# A minibinder for the CNA-B domain of Colossin-B

The target is the CNA-B domain of Colossin-B from Dictyostelium discoideum.

Target sequence: VPDVTVTLVNSNGFPVTSINGVNMVPTKTDSKGSYRFNLLRAGSYHVEFSNIPIGFSFFDPLSGKIDFN

Starting binder: SPRRHYARLVQFRVPPSVTTVEERIAVAEAAFDRAFEEIRGLEPEIRERFEALFREELAEFEAYLRATGDASAPPGAFVQGVINN

A model of the two together, with the target as the first chain:
């Protein structure tokens, strides 16, 4: 599923920045449905999705919102 | 076919005694090896996508470390995912 907007959120409520201080702007899934956020501090994160195609729903109960830790 | 979200947080902690770029890269590689084990049971297409993502992240990690040397705390995490159609 390409062109889905993915936002990385710090689970502590603070803005997410890379290790060198560059902000972590939302990204979009590529033509294969892949996304990534690199060079992060160790920590707790989750992702949020937007711009999801009409009629799309996640099959896996782990989908839609992922808390890491 | 079902639409699934596969997401991974790869976390690692570089020990304070590990200070060289090459040793720090080895710590990250070990973390990625463990992450590869976790995806072994996924569909081959999804494994291949994650493997490509891991390679890109490791390359960026290496480039960051070589550009900054031993002067900065290394990164400790990567987030990656695949939304399957």
């Amino acid at each position: 599923v390409p062109d889905v907007t993915v936002t990385l959120v710090n689970s502590n409520g603070f803005p997410v920045t890379s290790i060198n201080g560059v902000n972590m702007v939302p990204t979009k899934t590529d033509s294969k449905g892949s996304y990534r956020f690199n060079l992060l501090r160790a920590g707790s994160y989750h992702v949020e999705f937007s711009n999801i195609p009409i009629g799309f729903s996640f099959f896996d109960p782990l989908s839609g919102k992922i808390d890491f830790n | 076919s079902p639409r699934r979200h596969y997401a991974r947080l790869v976390q690692f902690r570089v020990p304070p005694s590990v200070t060289t770029v090459e040793e720090r890269i080895a710590v990250a590689e070990a973390a990625f090896d463990r992450a590869f084990e976790e995806i072994r049971g996924l569909e081959p297409e999804i494994r291949e996508r994650f493997e490509a993502l891991f390679r890109e992240e490791l390359a960026e990690f290496e480039a960051y470390l070589r550009a900054t040397g031993d002067a900065s705390a290394p990164p400790g995490a990567f987030v990656q995912g695949v939304i399957n159609n």

All structures and binding outcomes here are computed predictions, not measurements.

## The binder's second helix and neighbouring loop

Trial 1. Binder Glu57, in the second helix, rests against target Asn38. Is binding diminished in the E57S variant?

Prediction: No, it is slightly enhanced, and E57S is carried forward in the running best. Ser57 hydrogen-bonds to Asn38, and binder Phe61 meets target Leu39. A short hydroxyl side chain may fit this amide better.

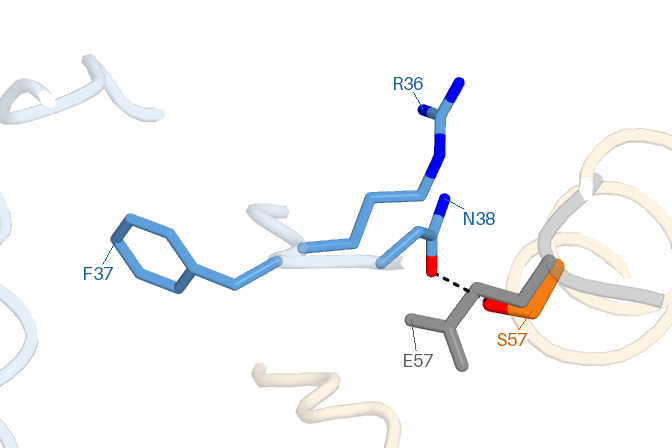
E57S beside target Arg36, Phe37 and Asn38, with the old side chain gray, the new one orange and the target blue. Dashes in these pictures mark polar contacts in a single prediction; some don't hold up in repeat predictions, and the text doesn't count them.

Trial 2. Binder Arg4, in the first strand, has no steady partner, while loop residue Pro75 touches target Ile19 and Leu39. What consequence do R4V and P75Y have for binding?

Prediction: Binding becomes weaker, so both are dropped. Val4 reaches target Phe59 and Pro61, and Tyr75 hydrogen-bonds to target Arg41, but binder Gly76 loses its backbone bond to target Leu40. Proline's rigidity may support that pairing, though either mutation could be responsible.

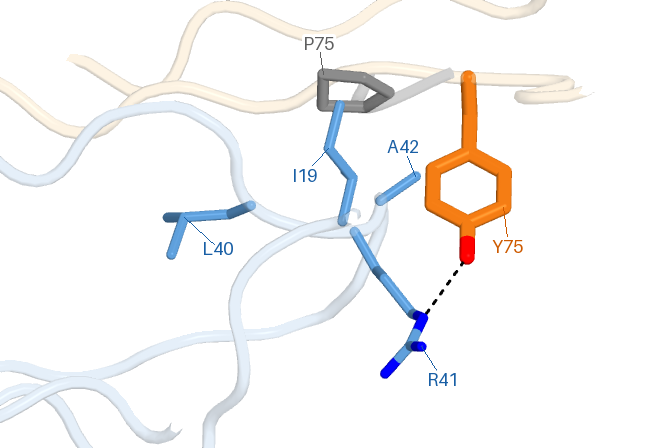
P75Y near target Ile19, Leu40 and Arg41, with the old binder laid onto the new pose.

## Along the binder's two strands

Trial 3. In the second strand, Gly81 pairs with the backbone of target Tyr35. Ile83 pairs with target Val1 and Gly33 and nestles against Val4, Phe49 and Phe58. Should I worry that G81M and I83Q might wreck binding?

Prediction: Yes, binding worsens greatly, and both are discarded. No reliable bound arrangement emerges to explain it. Methionine may crowd the paired strands, or polar glutamine may suit the hydrophobic cluster poorly.

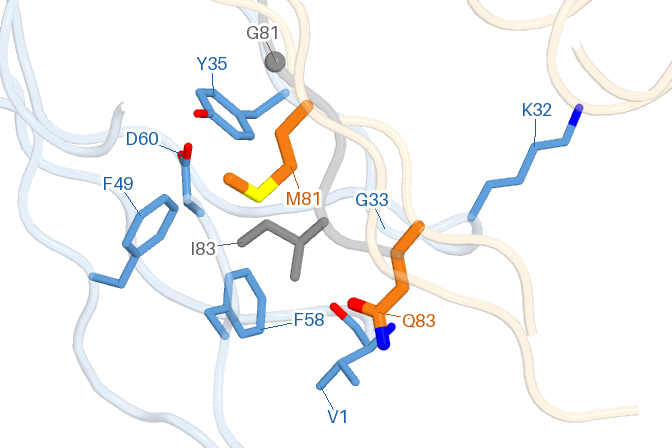
G81M and I83Q with target Val1, Gly33, Tyr35, Phe49 and Phe58.

Trial 4. Binder His5 hydrogen-bonds to target Tyr35 and touches Phe49 and Ile66, while binder Phe78 lies against target Asn38 and Leu39. With H5V and F78L, is binding tightened or loosened?

Prediction: Seemingly neither, and the running best stands. Val5 meets target Phe49, Phe58 and Leu62, and Leu78 still touches Asn38. New hydrophobic contact may offset the lost histidine bond.

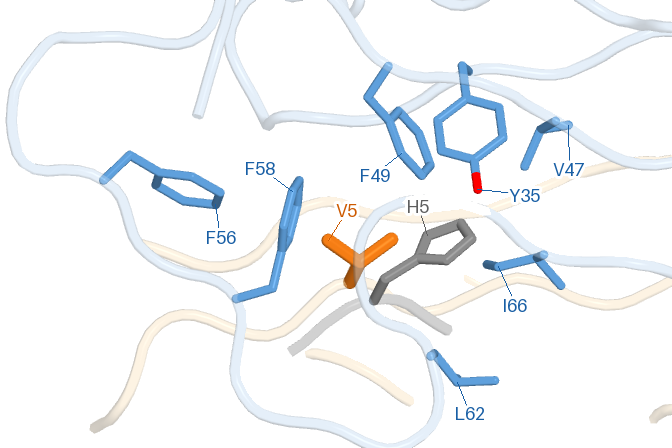
H5V with target Tyr35, Phe49, Phe58 and Leu62.

Trial 5. Binder Val79 pairs with target Phe37 and touches Leu8 and Phe68, whereas binder Arg4 lacks a lasting contact. How do R4L and V79E affect recognition of the target?

Prediction: Recognition suffers, and neither is kept. Leu4 touches target Phe59. Glu79 retains the backbone pairing but sits among target Leu8, Phe37 and Val47, where burying a charge is probably costly, although R4L may also contribute.

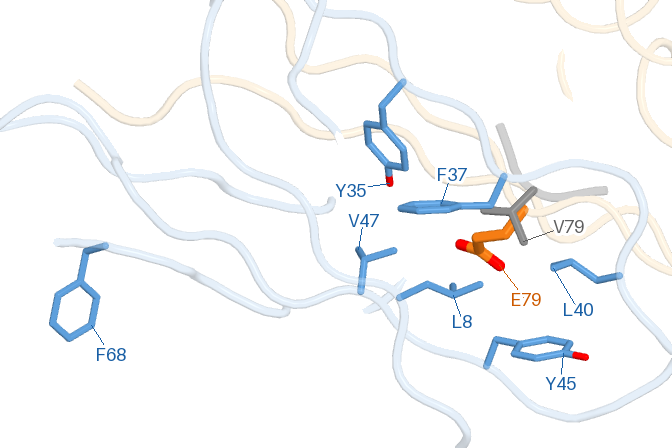
V79E with target Leu8, Phe37, Val47 and Phe68.

Trial 6. Binder Glu45, in the second helix, makes no steady contact, while Ile83 occupies the cluster around target Phe49. Is binding diminished in the variant with E45P and I83Y?

Prediction: No, it is about the same, and the running best stays. Pro45 also finds no partner. Tyr83 keeps the backbone bonds and touches target Val1, Phe49 and Phe58, suggesting that a ring can stand in for isoleucine.

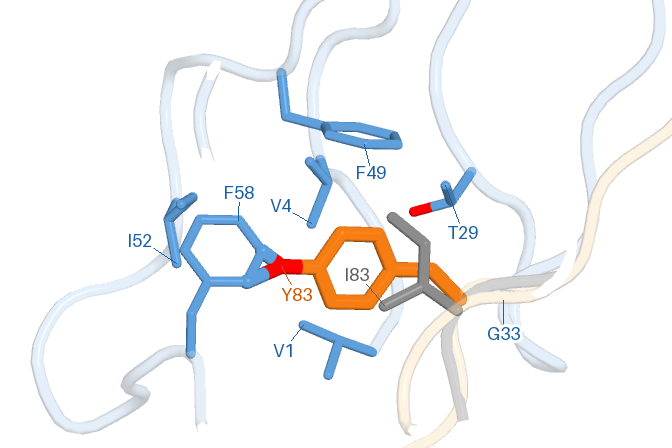
I83Y with target Val1, Gly33, Phe49 and Phe58.

Trial 7. Binder Gln11 touches target Ala42 and hydrogen-bonds to the Gly43 backbone, and binder Val79 faces target Leu8, Phe37 and Phe68. What consequence do Q11L and V79K have for binding?

Prediction: Binding becomes much weaker, and both are dropped. The binder cannot be placed with confidence. Plausibly, lysine's charge is unwelcome among hydrophobic residues, and leucine cannot replace glutamine's hydrogen bond.

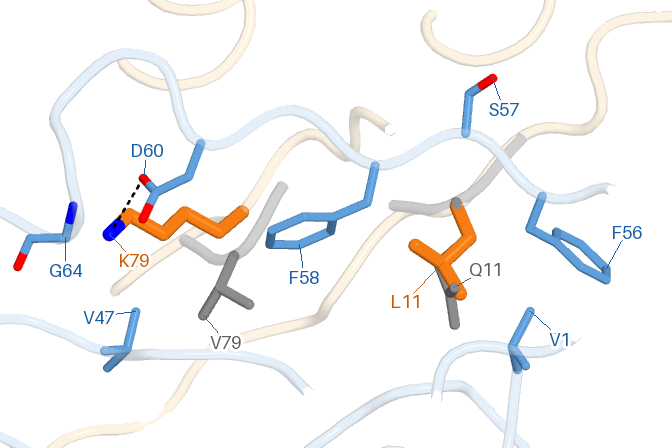
Q11L and V79K with target Val47, Phe56 and Phe58, the old binder laid onto the new pose.

Trial 8. Binder His5 bonds to target Tyr35, and binder Glu56, on the second helix, leans against target Arg36. Should I worry that H5Y and E56Y might spoil binding?

Prediction: No, they seem to leave binding alone, and neither is adopted. Tyr5 hydrogen-bonds to the backbone of target Phe58 and Phe59, and Tyr56 to Arg36, while binder Phe61 leaves target Leu39. Gains and losses may cancel.

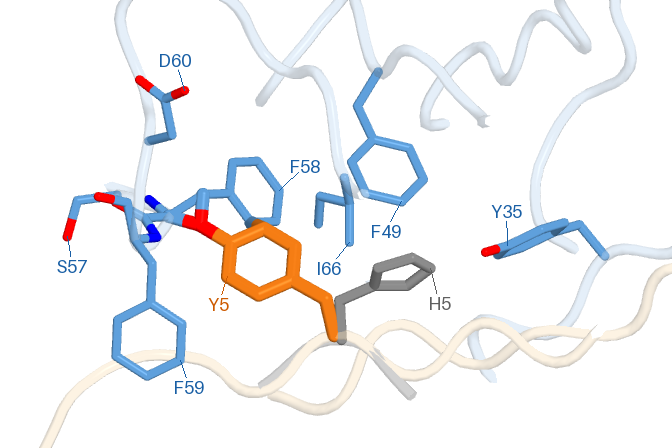
H5Y with target Tyr35, Phe49, Phe58 and Phe59.

Trial 9. Binder Ala77 touches target Leu40 and pairs with its backbone, while binder His5 lies by target Tyr35, Phe49 and Ile66. With H5F and A77W, is binding tightened or loosened?

Prediction: Greatly loosened, by the look of it, so both are discarded. Phe5 lacks the Tyr35 hydrogen bond. Trp77 spreads across target Leu40 to Gly43, Tyr45 and Phe68, and binder Gln11 loses its Gly43 bond. Since other replacements of His5 are tolerated, crowding by tryptophan is a plausible but unproven cause.

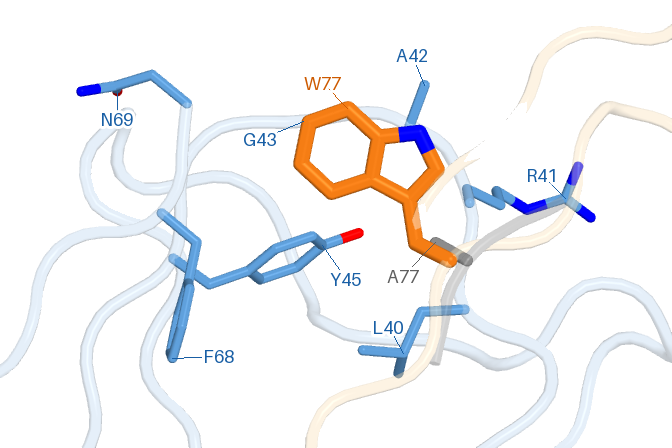
A77W with target Leu40, Gly43, Tyr45 and Phe68.

Trial 10. Binder Gln80 only grazes target Tyr35, Arg36 and Asn38. What does Q80F do to recognition?

Prediction: Recognition looks essentially the same, so glutamine stays. Phe80 settles against target Arg36 as binder Leu53 loses that contact, perhaps an even trade.

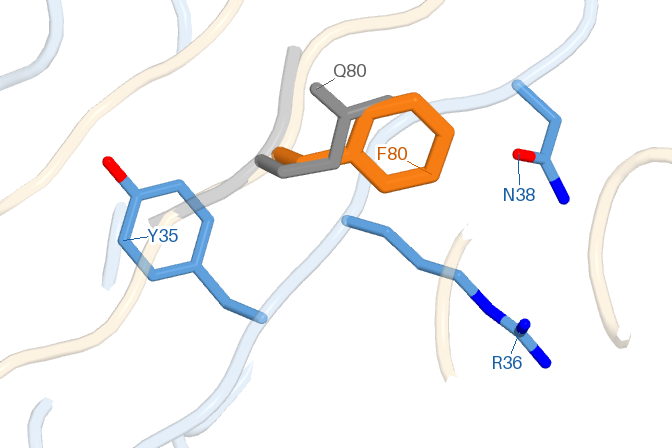
Q80F with target Tyr35, Arg36 and Asn38.

## The binder's N terminus and strand side chains

Trial 11. Binder Pro2 touches target Phe59, and binder Arg3 touches target Phe56. Is binding diminished in the variant with P2L and R3L?

Prediction: No, it is enhanced, and both join the running best. Leu2 keeps the Phe59 contact. Leu3 lies against target Val1, Phe56 and Phe58 and pairs with the Ser57 and Phe59 backbone, while binder Ser1 pairs with target Gly55 and Ser57. Longer strand pairing and hydrophobic cover for these rings probably explain the gain.

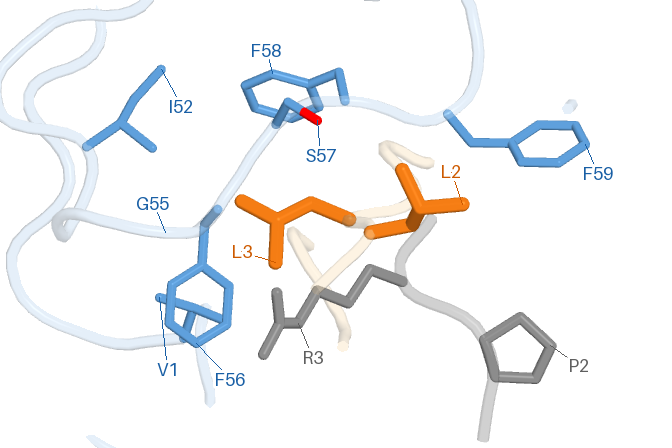
P2L and R3L with target Phe56, Ser57, Phe58 and Phe59.

Trial 12. Binder Leu2 rests on target Phe59, and binder Val82 skims target Lys32 to Tyr35. What consequence do L2P and V82I have for binding?

Prediction: Essentially none, and the running best holds. Pro2 brushes target Ser57 and Phe59, and Ile82 remains peripheral. Restoring proline costs little here, hinting that Leu3 matters more in the preceding gain.

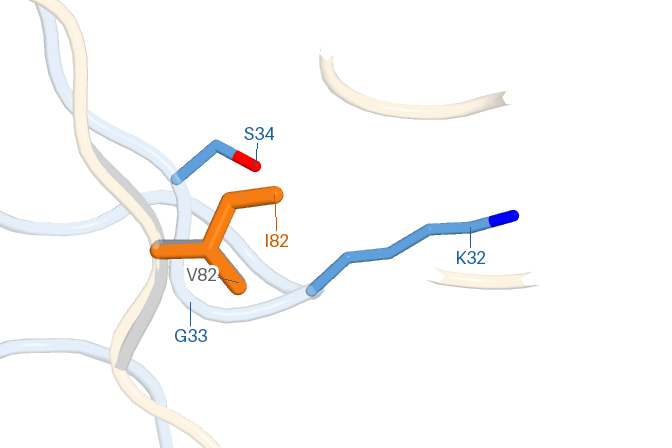
V82I with target Lys32, Gly33 and Ser34.

Trial 13. Binder Ala7 touches target Ile66 and pairs with the Asp67 backbone. Should I worry that A7F might damage binding?

Prediction: Yes, binding worsens, so alanine stays. Phe7 reaches target Val47 and Asp67, but the backbone bond disappears, and binder Leu9 and Val79 lose target Tyr45 and Ile66, respectively. The ring probably displaces its neighbours.

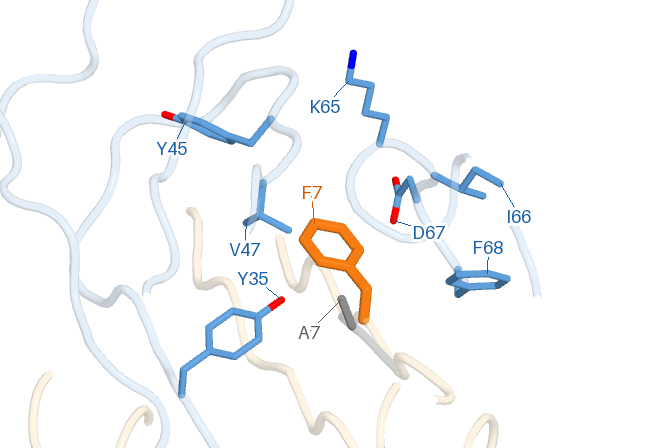
A7F with target Tyr45, Val47, Ile66 and Asp67.

Trial 14. Binder Arg8 lightly brushes target Ile66 to Asn69, and binder Val79 now touches target Leu8, Phe37 and Ile66. With R8L and V79F, is binding tightened or loosened?

Prediction: Tightened, by the look of it, and both enter the running best. Binder Leu8 meets target Gly64. Phe79 keeps its Phe37 pairing and contacts target Leu8, Tyr35, Tyr45, His46 and Val47. The ring may fill this largely hydrophobic pocket better, consistent with the setbacks for charged replacements, but its contribution is not separated from that of R8L.

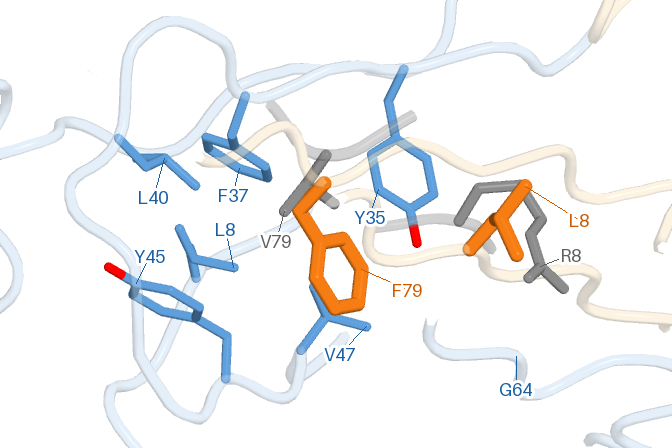
R8L and V79F with target Leu8, Tyr35, Tyr45, Val47 and Gly64.

## The flanks of the interface

Trial 15. Binder Arg4 now touches target Pro61, and the binder's C-terminal Asn85 grazes target Val1 and Phe56. How do R4V and N85W affect recognition?

Prediction: Recognition suffers badly, and both are dropped. Val4 retains Pro61, and Trp85 meets target Val1, Pro53 and Phe56. However, binder Ser1 loses Phe56, and binder His5 and Ala7 lose hydrogen bonds to target Asp60 and Leu62, respectively. Either mutation may shift the first strand.

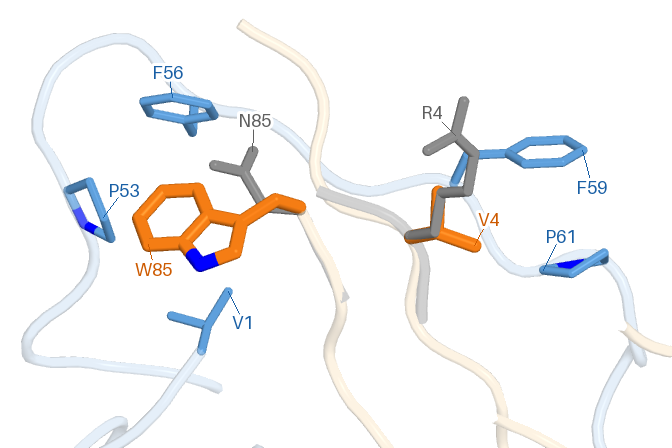
R4V and N85W with target Val1, Pro53, Phe56 and Pro61.

Trial 16. Binder Ala7 now pairs with target Leu62 and Gly64, while binder Val10 scarcely reaches target Ile66. Is binding diminished in the variant with A7S and V10I?

Prediction: No, it is about the same, and neither is retained. Ser7 preserves the backbone pairing, and Ile10 stays marginal. Serine presumably fits because, unlike phenylalanine, it is small.

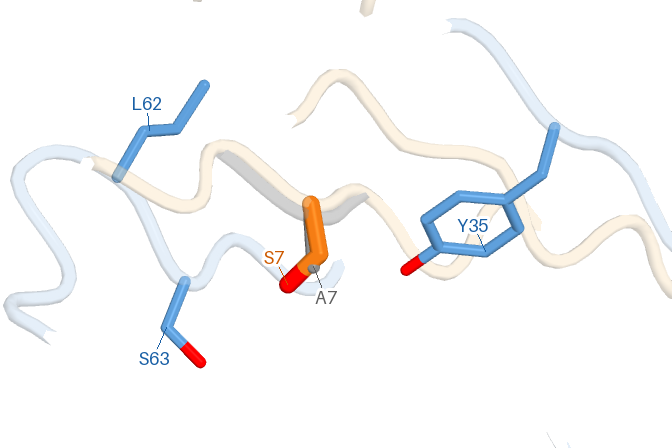
A7S with target Tyr35, Leu62 and Ser63.

Trial 17. Binder Arg49, on the second helix, forms a salt bridge with target Asp30, touches Lys32 and hydrogen-bonds to Ser34. Binder Val82 skims the target nearby. What consequence do R49L and V82D have for binding?

Prediction: Binding becomes weaker, and the running best stands. Asp82 hydrogen-bonds to target Ser34, but Leu49 hardly reaches the target. The lost salt bridge may be responsible, as may the added negative charge.

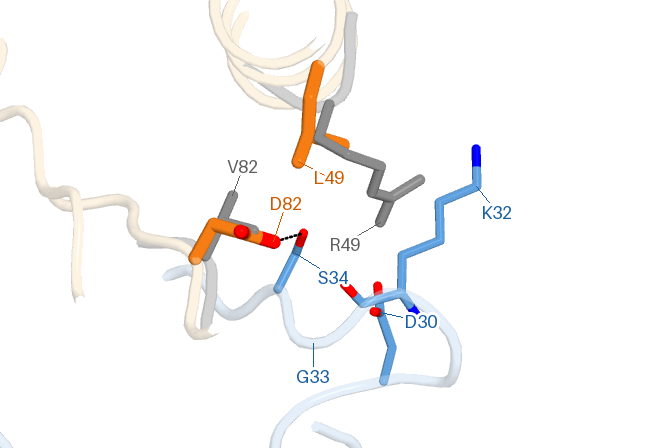
R49L and V82D with target Asp30, Lys32 and Ser34.

## The whole interface

The overall best carries P2L, R3L, R8L, E57S and V79F. It has a confidently modelled interface and is predicted to bind far better than the starting design.

Final binder: SLLRHYALLVQFRVPPSVTTVEERIAVAEAAFDRAFEEIRGLEPEIRERFEALFRESLAEFEAYLRATGDASAPPGAFFQGVINN

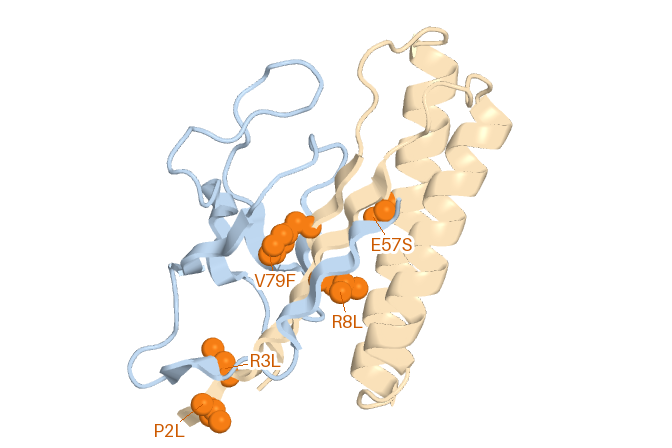
The final complex, with the target pale blue, the binder pale orange and side chains that differ from the start as orange spheres.

The predictions favor two binder strands that pair with the target's backbone and cover its hydrophobic patches. The first suits leucine at position 3 against target Phe56 and Phe58, and a small residue at 7, while 5 is more permissive. The second suits phenylalanine at 79, near target Tyr35 and Tyr45, and isoleucine or tyrosine at 83. Binder Phe12 and the first helix surround target Phe68. The second helix supplies polar partners: Arg49 for target Asp30, Glu56 and Glu60 for target Arg36, and Ser57 for target Asn38.

The predictions disfavor bulk at binder position 7. On the less certain evidence of paired mutations, they also discourage charge at 79, tryptophan at 77 or 85, aspartate at 82, glutamine at 83, and replacing Arg4, Gln11, Arg49, Pro75 or Gly81. A larger side chain that gains contacts while disturbing existing hydrogen bonds tends to be a poor trade.